Editing a minibinder against a Paenibacillus YmaF family protein

An exposed β-strand poses a double chemical problem: its backbone needs hydrogen-bond partners, while the side chains around it need neighbours of suitable shape and polarity. On this target, a YmaF family protein from Paenibacillus, those side chains are a mix of aromatic, aliphatic and charged groups. The starting design, a 69-residue minibinder, meets them with two strands and two helices.

Target sequence: MKIPVTGFIIDSGEDDSLHSHKLFITSWDGSSRQTHIHSISGMTTVNDGHDHQYVNWTAPAPTGVPHTHNYRTVTFVSQGHTHTIQGTTGPAIALPNGGHYHVFEGVTTVDGRNPHSHGYSGRTGVDVSSM

Starting design: QHLRFIFITPEGSYMIDANDPKYKKDAEELLKVIDKLEKKYGPDALEKAPQKALEKFLKIVNKLLKKIQ

Modelled complex:
Amino acid sequence: MKIPVTGFIIDSGEDDSLHSHKLFITSWDGSSRQTHIHSISGMTTVNDGHDHQYVNWTAPAPTGVPHTHNYRTVTFVSQGHTHTIQGTTGPAIALPNGGHYHVFEGVTTVDGRNPHSHGYSGRTGVDVSSM
Amino acid sequence: QHLRFIFITPEGSYMIDANDPKYKKDAEELLKVIDKLEKKYGPDALEKAPQKALEKFLKIVNKLLKKIQ
Repeated sequence: MKIPVTGFIIDSGEDDSLHSHKLFITSWDGSSRQTHIHSISGMTTVNDGHDHQYVNWTAPAPTGVPHTHNYRTVTFVSQGHTHTIQGTTGPAIALPNGGHYHVFEGVTTVDGRNPHSHGYSGRTGVDVSSM
Repeated sequence: QHLRFIFITPEGSYMIDANDPKYKKDAEELLKVIDKLEKKYGPDALEKAPQKALEKFLKIVNKLLKKIQ
């Protein structure tokens, strides 16, 4: 087992959007720690005359302690290609009424017929735990 | 309709189109395995089933992840 899977989502929806059909987050490595994830979405910068949408989820992180989240997702196709968005968020930013979010930023992988990359930045959605 | 599977890992998530011919056979088998688990352990079977009962599910997941790479 080379990549430990710690969650699985079945999603159905219309083009370029996520409409969760089934969501759970667990650890199949024997851990009982409470964890959570965040949605990560947005548009890249316009480079080489186009941009890309991305919509996915962060890796899980421990609930109730200082933390960040890793993320990796492939953008939607634009101009016949995709890019990979991969990085680590900043620290948790508490919301006044409970819950938190993170800020993220970076540069995509290089791809496309004319090799190029895009910038990206944003805020995650609020923390989500499985029931 | 786009049916997508999202695999969450410590590094982030991986997404496939379950109807893509590259993945479709394994994705259909995965859905059947999930259905059997849910019939035995309830609607939250993937969270509740013992590790041994998840072996086939994880085997198919790993097969799909290797195809992504």

Every structure and binding effect here is computed, not measured. Each mutant is made from, and compared with, the working design, meaning the best so far. Residues belong to the binder unless marked as the target's.

1. Is R4K an upgrade? R4, in the first strand, pairs backbones and forms a salt bridge with target D11, and hydrogen-bonds to the backbone of target S17. Prediction: No, a downgrade. No reliable pose emerges. Lysine keeps the charge, so arginine's reach and branched hydrogen-bonding tip probably matter too.

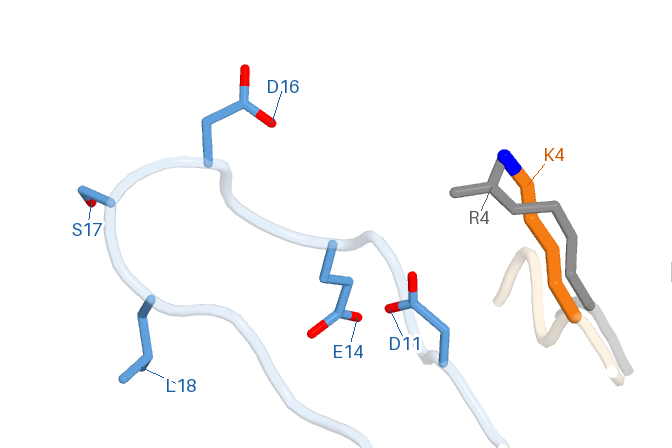
R4K beside target D11 and S17, with the old side chain gray, the new one orange and target residues blue. These views use one predicted model apiece and draw its polar contacts as dashes; some don't hold up in repeat predictions, and the text doesn't count them.

2. Does I8H leave binding intact? I8, in the first strand, pairs with the backbone of target T6 and G7 and rests against target G7, I9 and P60. Prediction: No, it severely impairs binding. The mutant cannot be placed with confidence. A polar ring likely suits this nonpolar spot poorly.

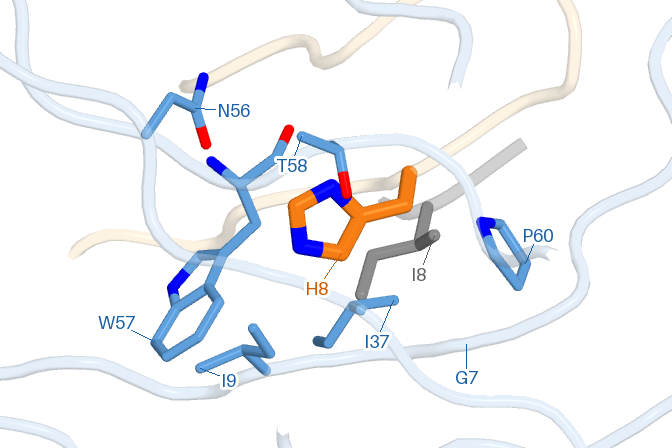
I8H overlaid on the working design's pose, near target G7, I9 and P60.

3. N62V: good idea or bad idea for binding? N62, in the second helix, only grazes target I3. Prediction: Bad idea; binding drops. The pose is uncertain, and so slight a contact does not explain the loss. Valine may be a poor fit for an exposed helical position.

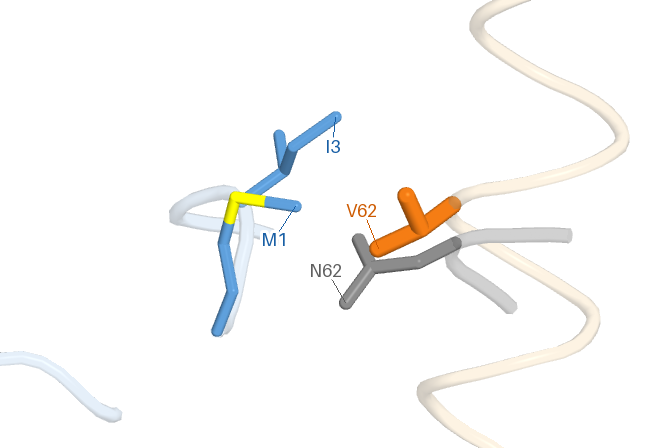
N62V near target M1 and I3.

4. Does binding survive E11I intact? E11, in the loop between the strands, brushes target A59, N70, Y71 and R72. Prediction: No, it weakens. There is no dependable structure to inspect, but β-branched isoleucine may hinder the turn.

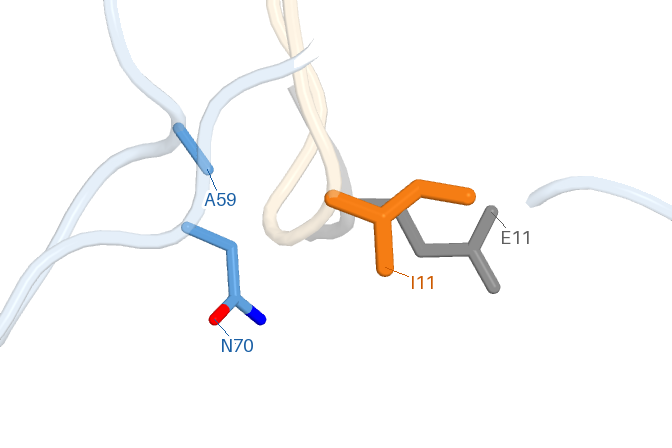
E11I overlaid on the working design's pose, near target A59 and N70.

5. If you try N62Q, lengthening the amide that skims target I3, what outcome do you anticipate? Prediction: Essentially no change. Q62 makes only glancing contact with target M1 and I3, and its similar chemistry probably explains the tie. The edit is not kept.

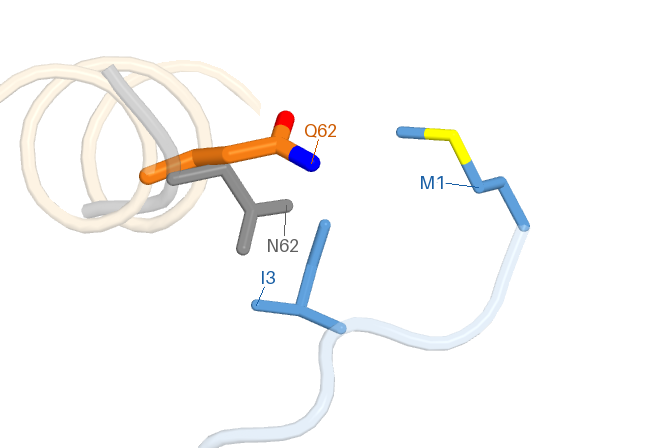
N62Q near target M1 and I3.

6. Should R4Y go into the affinity-maturation round? It replaces the arginine that bridges to target D11. Prediction: No; it seems to undermine binding badly. No clear pose results. Tyrosine cannot form the salt bridge, and its ring may fit awkwardly.

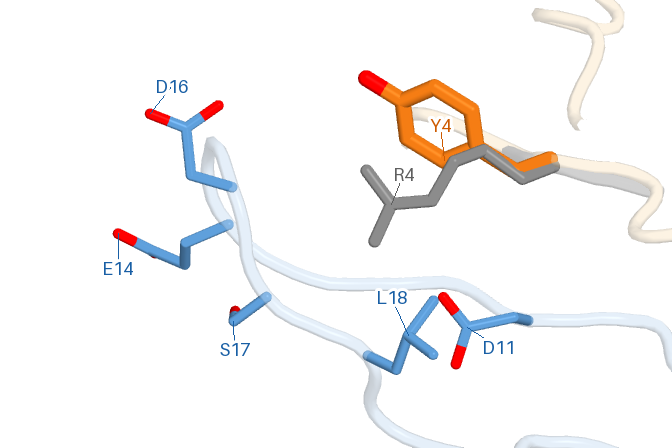
R4Y overlaid on the working design's pose, near target D11, S17 and L18.

7. Is S13N/Y14M an upgrade? In the second strand, S13 hydrogen-bonds to target N56 and the backbones of target W57 and R72, while Y14 lies against target R72. Prediction: No, a downgrade. The new contacts are unresolved. Asparagine may crowd the site, or methionine may cover the arginine less well; the two effects cannot be separated.

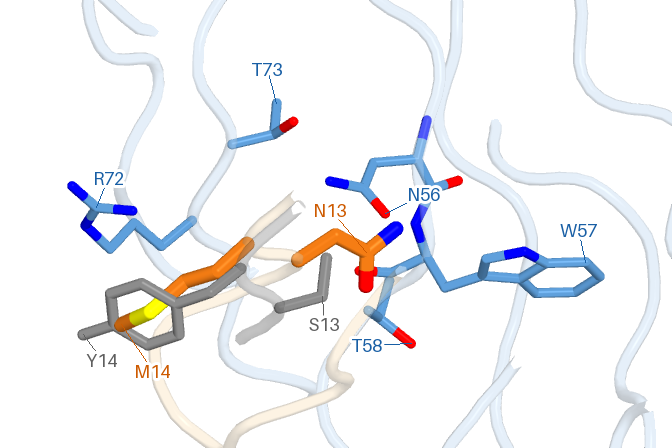
S13N/Y14M overlaid on the working design's pose, near target N56, W57 and R72.

8. Does P10V/G12F leave binding intact? Loop residue P10 sits against target P4 and T6, and its backbone bonds to target N70. G12, in the second strand, lightly touches target A59 and N70 through R72. Prediction: No, it greatly impairs binding. No trustworthy complex emerges. Proline and glycine often shape tight turns, so either replacement could distort this hairpin.

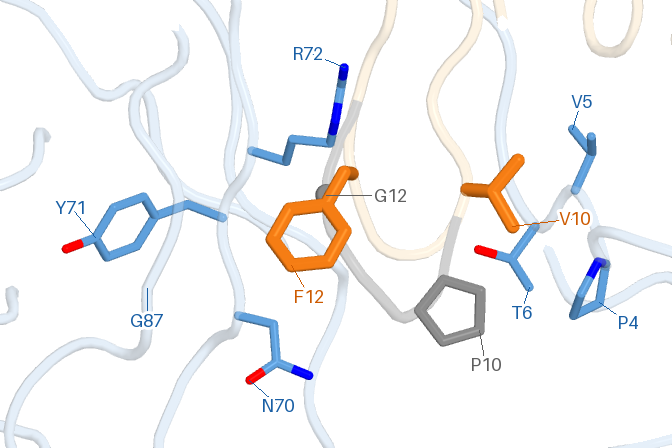
P10V/G12F overlaid on the working design's pose, near target P4, T6, N70 and R72.

9. L30A/I34V: good idea or bad idea? Both original residues press on target F8 from the first helix. Prediction: Bad idea; binding drops. The placement is doubtful, but shorter side chains plausibly leave that ring less covered or loosen the binder's core. Neither edit can be blamed alone.

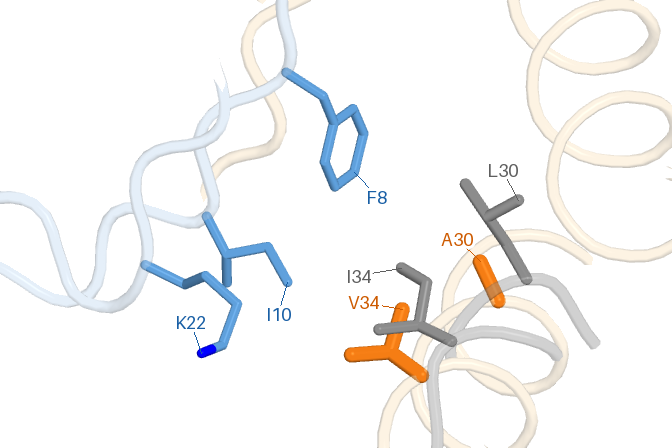
L30A/I34V near target F8, I10 and K22.

10. Does binding survive S13G intact? This removes the side chain of the serine that bonds to target N56, W57 and R72. Prediction: Yes, and it improves. G13 bonds to all three through its backbone. I8 gains packing against target W57 and E11 pairs backbones with target R72, although P10 loses its packing on target T6. Glycine probably lets the strand settle closer. S13G joins the working design.

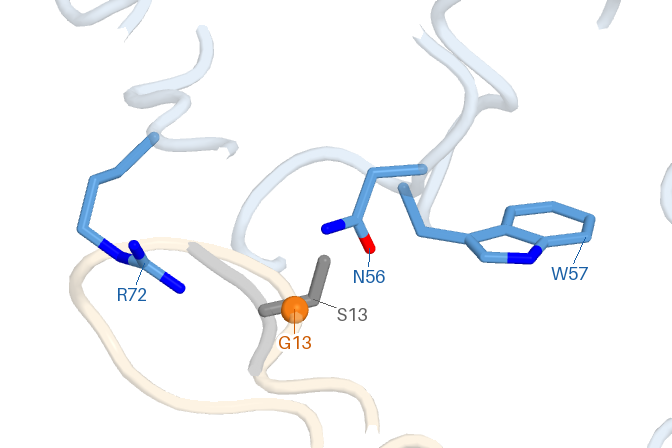
S13G near target N56, W57 and R72.

11. If you try L46A, what do you anticipate? L46, in the loop between the helices, leans on target F24, and its backbone bonds to target W28. Prediction: A decline. A46 still meets target F24, but target W28 loses that bond, another from Q51, and packing from L54. Leucine's bulk may hold this whole region in place.

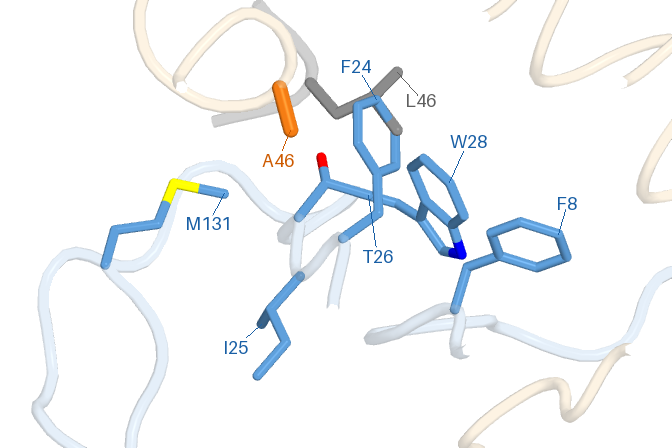
L46A near target F8, F24 and W28.

12. Should F7Q/E11W go into the affinity-maturation round? F7, in the first strand, contacts target F8, and E11 now pairs with the backbone of target R72. Prediction: No; it seems to undermine binding severely. The bound arrangement is unclear. Lost aromatic packing, a crowded turn, or both could be responsible.

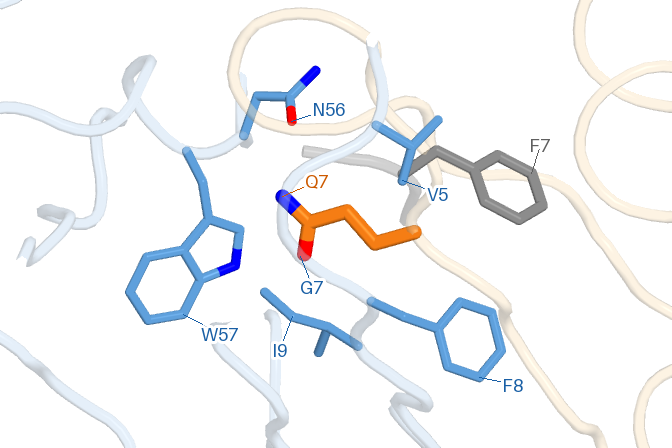
F7Q overlaid on the working design's pose, near target V5 and F8.

13. Is I8F an upgrade? I8 now nestles among target G7, I9, I37, W57 and P60. Prediction: No, a major downgrade. No convincing pose appears. Since histidine also fares badly, the pocket seems to select for shape as well as hydrophobicity, disfavoring rings.

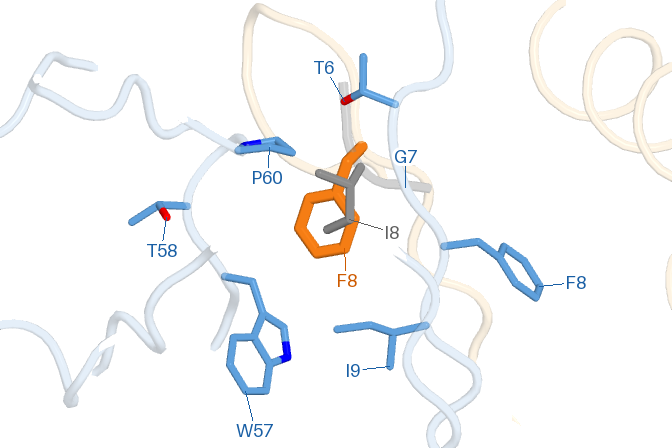
I8F near target G7, I9, W57 and P60.

14. Does R4E leave binding intact? R4 holds its salt bridge to target D11 and now bonds to the backbones of target D15 and S17. Prediction: No, it sharply impairs binding. The contacts cannot be assigned reliably, but glutamate is likely repelled by this acidic stretch of the target.

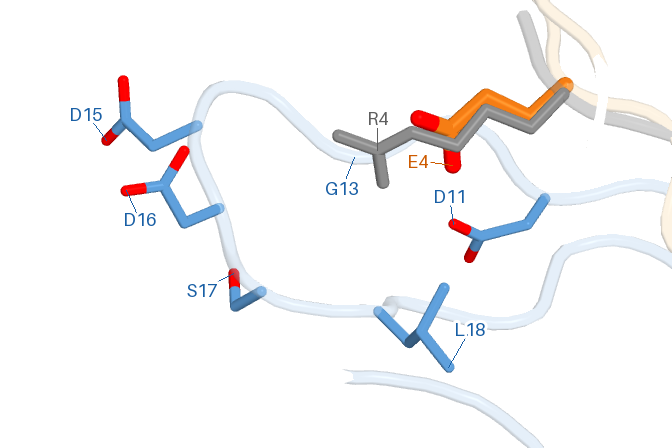
R4E overlaid on the working design's pose, near target D11, D15, D16 and S17.

15. I6T/N62Q: good idea or bad idea? I6, in the first strand, meets target I9 through both backbone pairing and packing, while N62 lies at the fringe of target I3. Prediction: Good idea, affinity rises. T6 keeps the pairing and shifts its packing to target W57; Q62 just brushes target M1 and I3. Threonine preserves a strand-friendly branched shape with less bulk. N62Q alone is neutral in mutant 5, which points toward I6T, but that comparison predates S13G and cannot settle the credit. Both edits are kept.

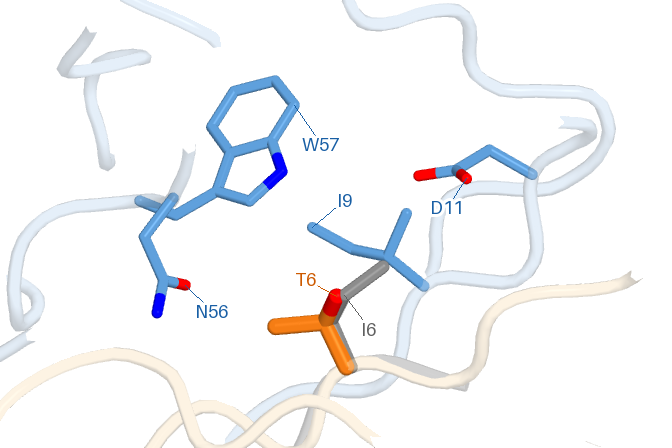
I6T near target I9, N56 and W57.

16. Does binding survive V61I intact? V61, in the second helix, rests on target V5. Prediction: Yes, and it improves. I61 packs against target I3 instead. Target M1 gains a hydrogen bond from Q51 to its backbone and packing from L58 and K59. Meanwhile, Y14 loses a hydrogen bond to target R72, and L54 no longer packs against target W28. The extra carbon may help seat the target's N-terminal segment along the helix. V61I is kept.

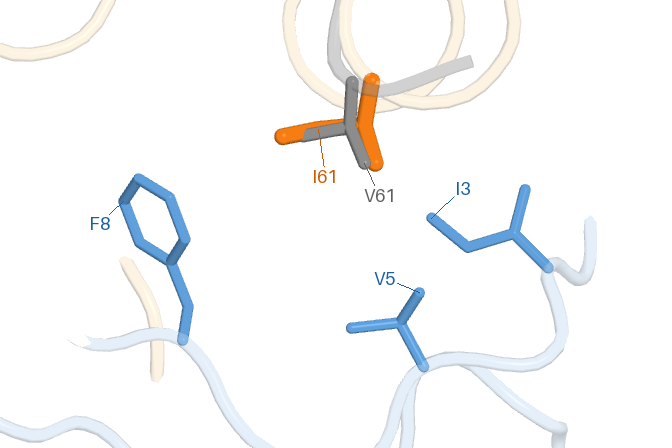
V61I near target I3, V5 and F8.

The best design overall carries I6T/S13G/V61I/N62Q. It is predicted to bind far better than the starting design, with a confidently modelled interface.

Final design: QHLRFTFITPEGGYMIDANDPKYKKDAEELLKVIDKLEKKYGPDALEKAPQKALEKFLKIIQKLLKKIQ

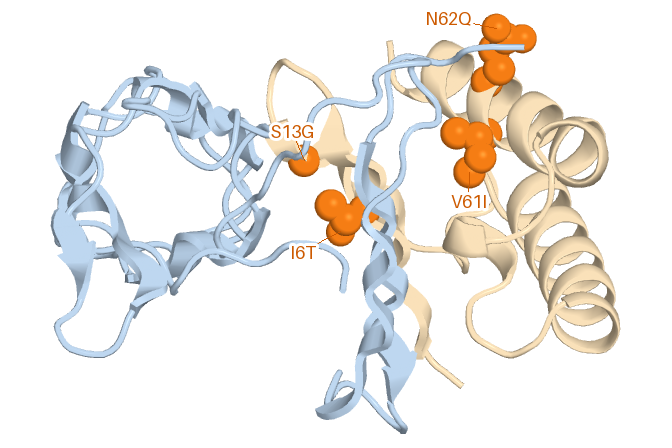
The whole final complex, with the target pale blue, the binder pale orange and side chains that differ from the start as orange spheres.

What does this target want from a binder? The predictions favor a first strand paired with the target's backbone from T6 to G13, carrying arginine at position 4 for target D11 and isoleucine at position 8 for the nonpolar pocket. Threonine is accommodated at position 6. They favor glycine at position 13, whose backbone meets target N56, W57 and R72, and an unchanged P10–E11–G12 turn.

They also favor substantial hydrophobic cover: F5, F7, L30, I34 and F57 around target F8, leucine at position 46 beside target F24 and W28, and isoleucine at position 61 against target I3. Position 62 accepts either amide.

The predictions argue against replacing R4, even with lysine, and against rings at position 8, isoleucine at 11, alanine at 46 and valine at 62. Trimming L30 and I34, making position 7 polar, or altering P10, G12 or Y14 also looks risky, though that evidence comes only from paired edits.